# A nanobody against the citrate lyase acyl carrier protein

An arginine stood among the acidic side chains of a helix, next to an exposed strand edge, on the bacterial citrate lyase acyl carrier protein. This surface was the target site for a nanobody.

Target sequence: MNPSKMAVSGSLESSDVMVRVRPAEVLTLEIKSPVLEQYGEAIRETVAEVLADRGVTAAEIELIDRGALDCTIRARLQTALERSID

Starting nanobody: QVQLVESGGGLVQAGGSLRLSCAASGFTSDIGDTGWYRQAPGKQRELVAAITSRGSILYGDSVKGRFTISRGNAKNTVYLQMNSLSVEDTAVYYCARFDYGPISPDSLKLYLYWGQGTQVTVSS

Structure prediction before any mutation:
């Protein structure tokens, strides 16, 4: 289910991730992380799995990671997507 | 320039099988998160199966147990083996894959690219 409105989840606190989703015509993903060089591929794959599982085909998604575990990233993205549906 | 080419679609009788192929070219990496989606007339495009660059696999509930996604020996190719087909599987099947967009010093951007689609028609 694609976003129908802008929504956010999470925070900029240590070990958390802030996720913003917005409606869009294409699917774009922007990841900002202090561990991007080391863990960027793993973060990207976690996001891609959630998006595929939830059937997201068009959205603008921004993640601002502050060292979150994969399970935290998954949870925040899922929550933001749920909040983005009317 | 990036390109996704689907092949293997066609007409098949109910209970039959088809194997779809998705060949990627021009992408930054040989291996990328790739998925199969389908769209029947009057319906929204839905996930069929996805395989990540690390090999994690997801299936849509309606195809679980009947369809198999796999990556070929040439890492730029992804397959969808479709068994036990029914009329409800009739749709245009699309391959989709991420690639990198513009990169800034502290961020990574990715765009999802789509193929043109291949028609699968299951006759009763």
């Amino acid at each position: 289910m694609n976003p129908s409105k802008m929504a956010v989840s999470g925070s900029l606190e240590s070990s958390d991730v802030m996720v913003r989703v917005r409606p869009a015509e294409v699917l774009t993903l922007e990841i900002k992380s202090p561990v991007l060089e080391q863990y960027g591929e793993a973060i990207r794959e976690t996001v891609a799995e959630v998006l595929a599982d939830r059937g997201v085909t068009a959205a603008e998604i921004e993640l601002i990671d502050r060292g979150a575990l994969d399970c935290t990233i998954r949870a925040r993205l899922q929550t933001a997507l749920e909040r983005s549906i009317d | 320039q990036v390109q996704l080419v689907e092949s293997g679609g066609g007409l098949v009788q109910a209970g039959g099988s088809l194997r779809l192929s998705c060949a990627a070219s021009g992408f930054t990496s040989d291996i990328g998160d790739t998925g199969w989606y389908r769209q029947a007339p009057g319906k929204q495009r839905e996930l069929v199966a996805a395989i990540t660059s690390r090999g994690s696999i997801l299936y849509g509930d309606s195809v679980k147990g009947r369809f198999t996604i796999s990556r070929g020996n040439a890492k730029n190719t992804v397959y969808l083996q479709m068994n036990s087909l029914s009329v409800e599987d009739t749709a245009v099947y699309y391959c989709a894959r991420f690639d990198y967009g513009p990169i800034s010093p502290d961020s990574l951007k990715l765009y999802l690219y789509w193929g043109q689609g291949t028609q699968v028609t299951v006759s009763s």

All structures and effects on binding described here were predicted by computer, not measured in a laboratory. Numbering runs sequentially along each chain and follows no antibody scheme.

The arginine, target R44, formed a salt bridge with the binder's CDR1, while CDR2 lay against the helix and CDR3 paired with the strand. Each design was made from the best so far, called the parent sequence.

## The strand edge and the neighbouring arginine

The first replacement, L110I, altered a CDR3 leucine that shared a backbone hydrogen bond with target L29 and rested against target L29 and R44. It was predicted to impair binding. No reliable pose emerged, but branching close to the backbone may have fitted poorly here.

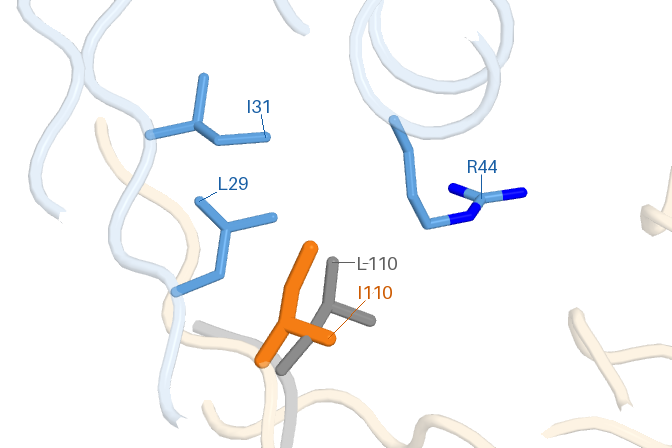
L110I beside target L29, I31 and R44, with the old side chain gray, the new one orange and target residues blue. Here and below, any dashes link polar atoms that lie close in one sampled model; only those that persist from model to model count as bonds in the text.

Next door, K109Q removed the charge from a side chain touching target E30. Predicted binding was essentially unchanged, and lysine stayed. Glutamine made the same contact, suggesting that the charge contributed little.

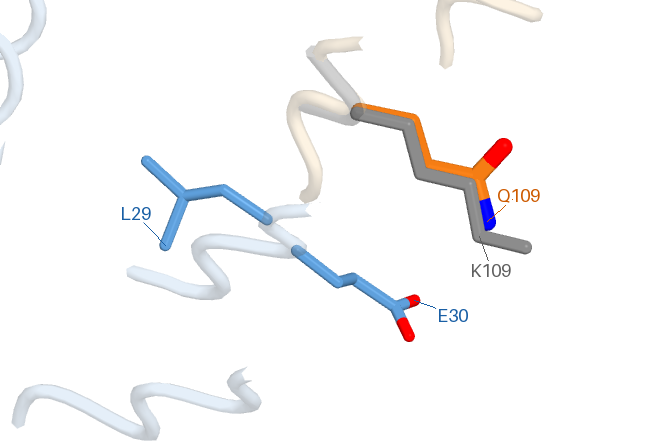
K109Q beside target L29 and E30.

S107D and L112R came together in CDR3. The serine had hydrogen-bonded to target E30 and touched target K32, while the leucine had met target L27 through both backbone and side chain. A large predicted loss followed, with no dependable pose. Aspartate may have repelled the glutamate, or arginine may have spoiled a nonpolar contact.

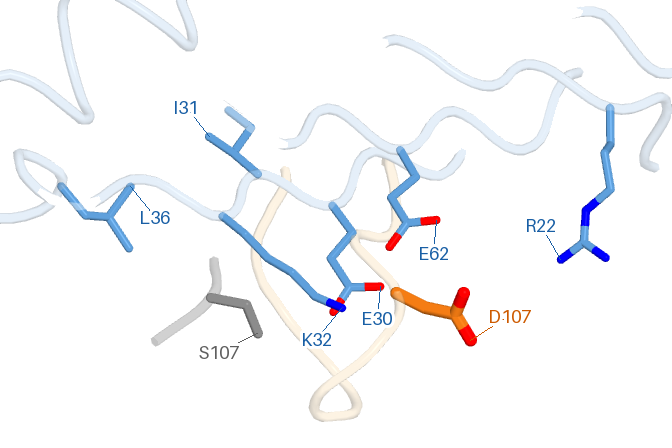
S107D laid onto the parent's pose, near target E30, I31 and K32.

Another design introduced three aromatic residues through D33W, S107W and L110Y. Binder D33, in CDR1, had supplied the salt bridge to target R44 and touched target A48; the other two had lain along the strand. The result was a predicted loss. The binder could not be placed with confidence, perhaps because of the added bulk.

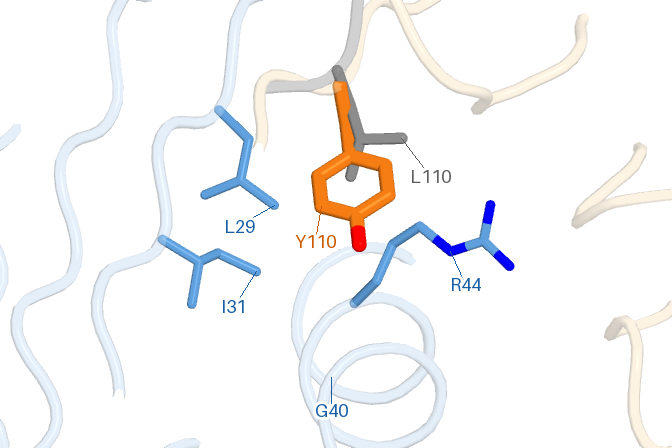
L110Y among target L29, I31, G40 and R44.

D33S alone exchanged that salt-bridging aspartate for a small neutral residue. It made no clear difference to predicted binding and was not kept. Serine hydrogen-bonded to target E45, which had sat close to the aspartate's like charge, so relief of repulsion may have offset the lost bridge.

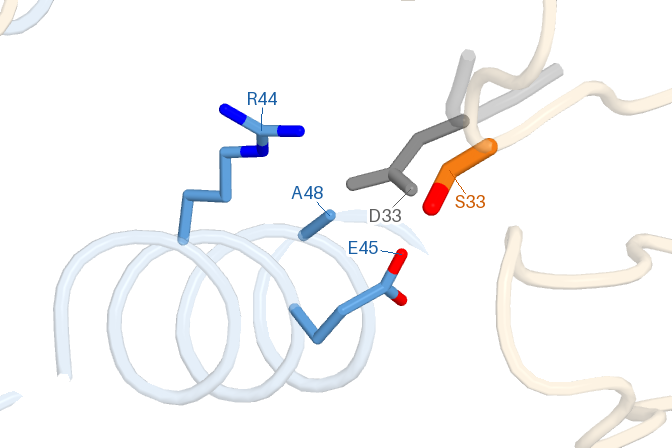
D33S beside target R44, E45 and A48.

L112Y put a phenol ring in place of the leucine lying on target L27. This was predicted to impair binding severely. There was no trustworthy pose to inspect, although both this design and the one containing L112R were consistent with a need for a compact aliphatic side chain.

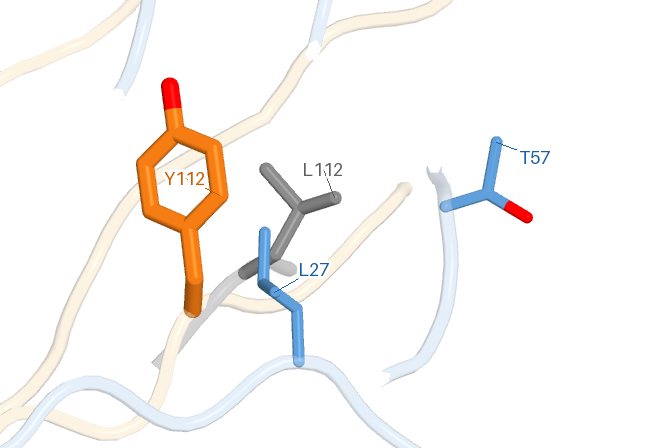
L112Y beside target L27 and T57.

Y111R replaced the adjacent tyrosine, which had leaned on target T28. The predicted gain was large, and the design became the parent sequence. Arginine kept that contact and also reached target V26. A flexible, positive side chain may have suited this acidic target, though the added contact hardly explained so large an effect.

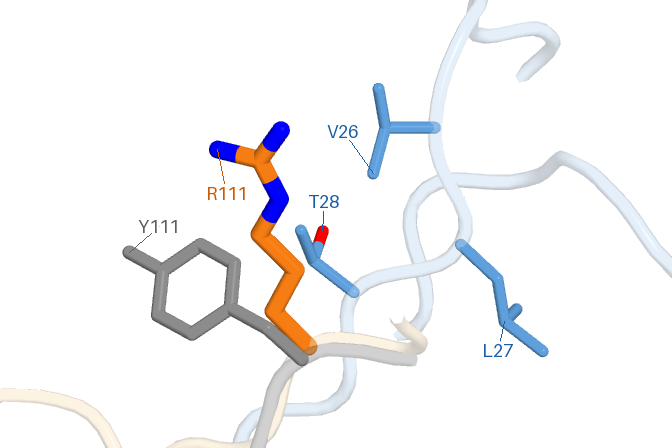
Y111R beside target V26, L27 and T28.

Y100F, P102R and L110A were then combined in CDR3. The tyrosine had only grazed target R44, the proline had lacked a steady partner, and the leucine had touched target L29 and R44. The combination was predicted to improve binding and was carried forward. Phenylalanine settled against target L29 and R44, arginine reached target L36, and alanine preserved the backbone bond. The smaller residue at 110 may have made room for the ring, but no replacement could be credited alone.

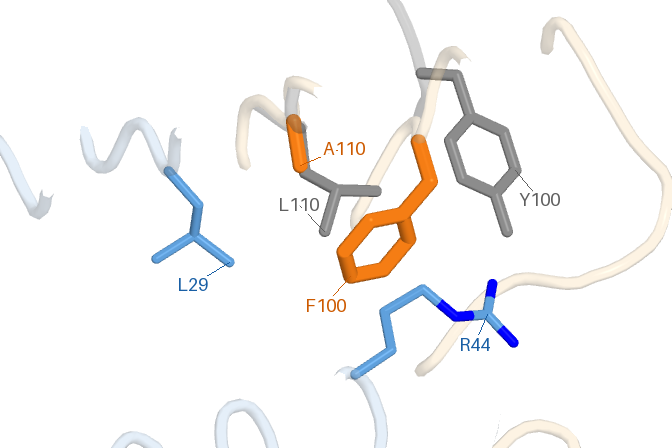
L110A and Y100F beside target L29 and R44.

## The helix face and the end of the strand

In CDR2, L58F enlarged a leucine that now rested on target E49. Predicted binding held level, leaving the parent sequence as it was. The ring also covered target A52 and D53, so wider contact was apparently not enough.

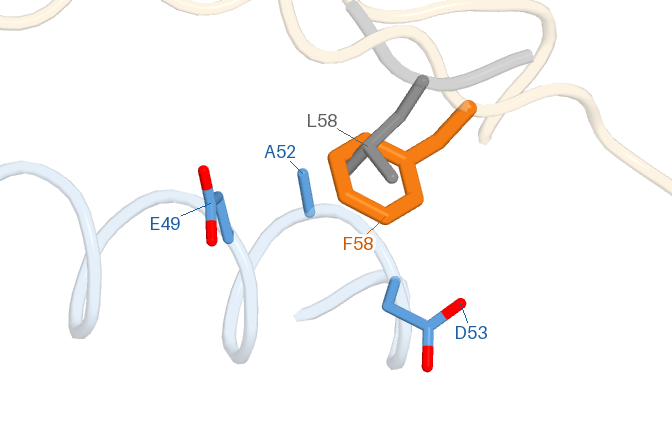
L58F beside target E49, A52 and D53.

The next design joined D33Y, F100A and D106K. Binder D33 had touched target A48, binder F100 had lain against target L29 and R44, and binder D106 had shared a backbone bond with target S33. Together the replacements gave a predicted loss. Tyrosine reached target A52 and lysine target P34, but binder positions 98 and 100 both lost touch with target L29. Thinner nonpolar packing was one possible cause.

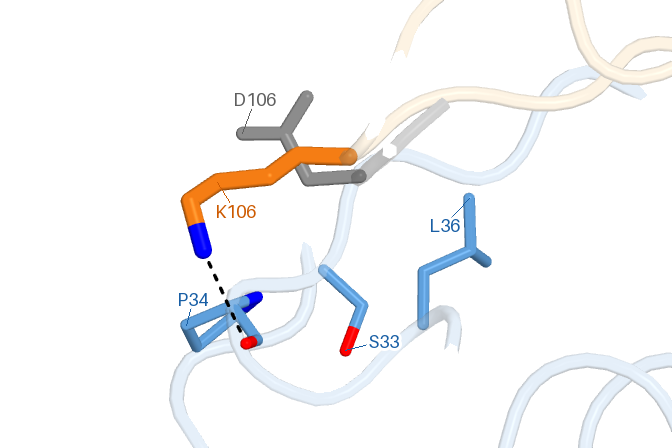
D106K beside target S33, P34 and L36.

L58I exchanged the leucine on target E49 for its isomer. It brought a predicted gain and entered the parent sequence. Isoleucine touched target E49 and D53, and binder S56 met target E49, although binder S53 lost its hydrogen bonds to target R44 and E45. Since phenylalanine had made similar contacts without benefit, shape probably mattered more than reach.

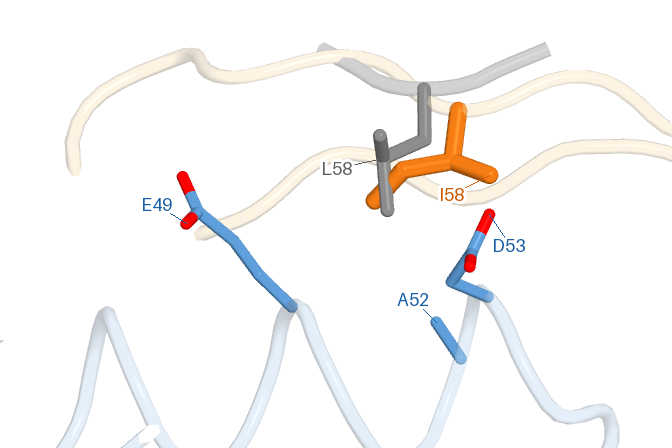
L58I beside target E49, A52 and D53.

D106T changed the CDR3 aspartate whose backbone paired with target S33. The replacement was predicted to impair binding. Threonine kept the bond and added packing against that serine, and binder P105 met target E37, so the contacts left the loss unexplained.

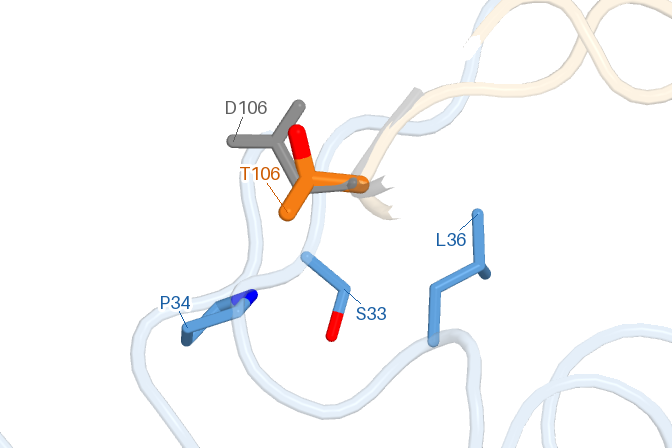
D106T beside target S33, P34 and L36.

S104T and L108R altered the same stretch. The serine had brushed target L36, whereas the leucine had bonded to the backbone of target I31 and nestled among target I31, L36 and R44. The predicted loss was large, and no convincing pose was found. Arginine in a partly nonpolar niche beside another arginine was a plausible cause, though its effect was not isolated.

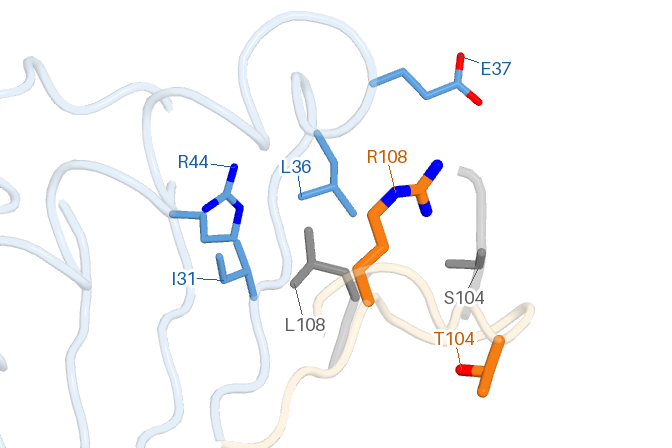
L108R and S104T among target I31, L36, E37 and R44.

## Around the helix arginine

D33S was tried again, now with F98L in CDR3. The aspartate had touched target A48 and lain near target E45, and the phenylalanine had covered target L27 and L29. The pair was predicted to improve binding, and both were retained. Leucine lay against target A48, serine scarcely reached the target, and binder D30 formed a salt bridge with target R44. Because D33S alone had been neutral in an earlier parent sequence, the gain may have depended on F98L or on the changed surroundings.

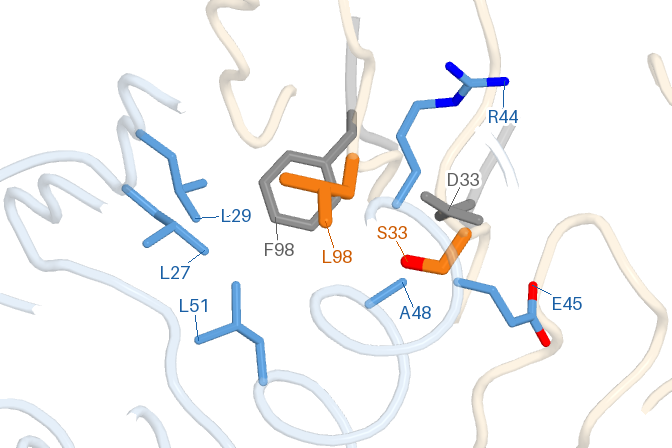
F98L and D33S among target L27, L29, R44, E45 and A48.

D106T was next paired with L108T. Both old residues had made backbone bonds to the target, and the leucine had touched target L36 and R44. Predicted binding scarcely moved, and neither was adopted. Both bonds survived, with binder T108 contacting target I31 and L36. The earlier cost of D106T may have been offset, or absent in this setting.

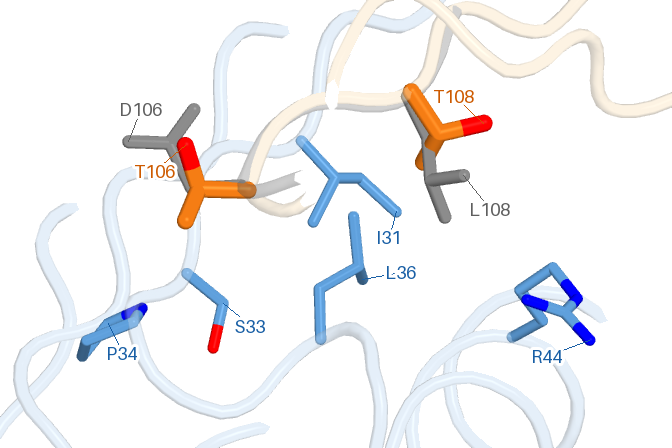
L108T and D106T among target I31, S33, P34, L36 and R44.

D30E lengthened the CDR1 acid bridging to target R44, while K109L replaced a lysine lightly touching target L29 and E30. There was neither a predicted gain nor a loss, so the parent sequence stood. Glutamate maintained the bridge and leucine rested on target E30, again suggesting that position 109 needed no charge.

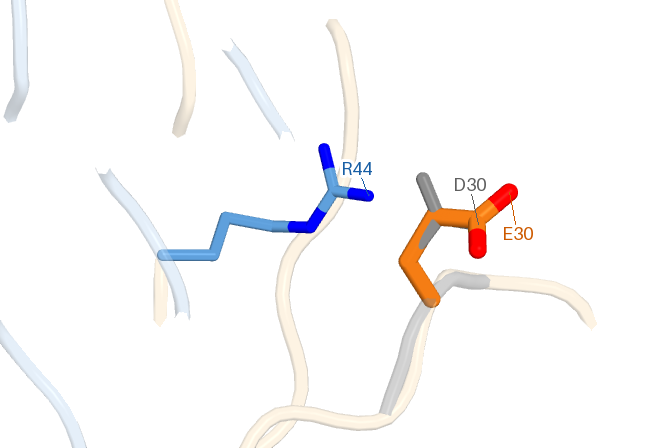
D30E beside target R44.

R54G removed a CDR2 side chain that had spanned target E41, A42 and E45 and formed a salt bridge with the first. Predicted binding remained about the same, and arginine stayed. The backbone bond to target E45 persisted, and binder S56 gained a hydrogen bond to that glutamate, perhaps in compensation.

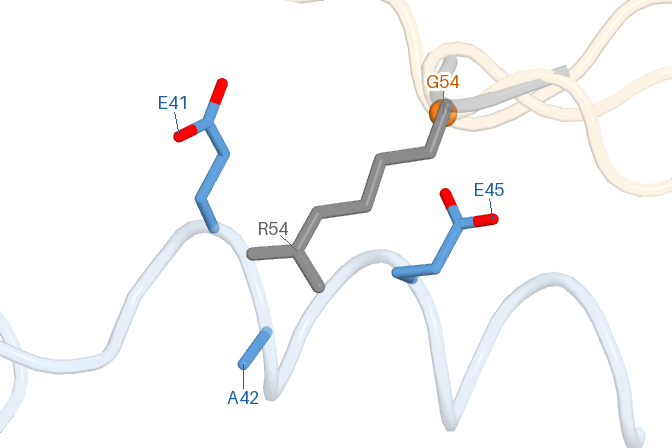
R54G beside target E41, A42 and E45.

## The interface as a whole

The best design carried D33S, L58I, F98L, Y100F, P102R, L110A and Y111R, with a large predicted gain over the start.

Final nanobody: QVQLVESGGGLVQAGGSLRLSCAASGFTSDIGSTGWYRQAPGKQRELVAAITSRGSIIYGDSVKGRFTISRGNAKNTVYLQMNSLSVEDTAVYYCARLDFGRISPDSLKARLYWGQGTQVTVSS

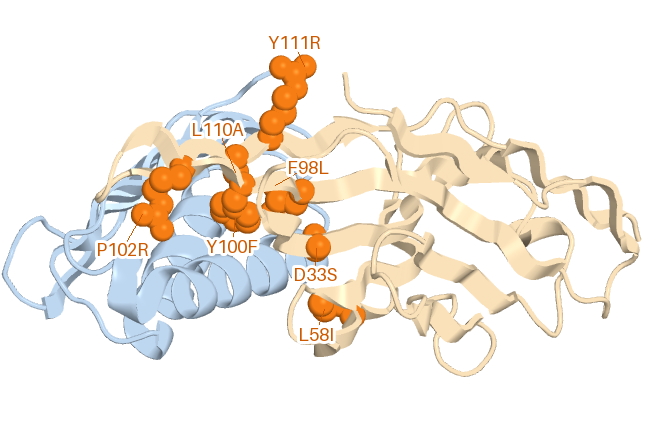
The final complex, with the target pale blue, the binder pale orange and side chains that differ from the start as orange spheres.

The predictions favored a CDR3 whose backbone at 106, 108, 110 and 112 paired with target S33, I31, L29 and L27. Along it, they preferred aspartate at 106, leucine at 112 and especially arginine at 111, with leucine, or possibly threonine, at 108. On the helix, they favored isoleucine at binder position 58. An acid at binder position 30 met target R44, while binder S33, L98, F100, R102 and A110 gained support only in combinations. Binder positions 54 and 109 tolerated losing their charge.

The replacements to avoid, by prediction, were tyrosine at 112, isoleucine at 110 and threonine alone at 106. Less certainly, because they came with other changes, the same applied to arginine at 108 or 112, aspartate at 107, alanine at 100 and large aromatic residues at 33.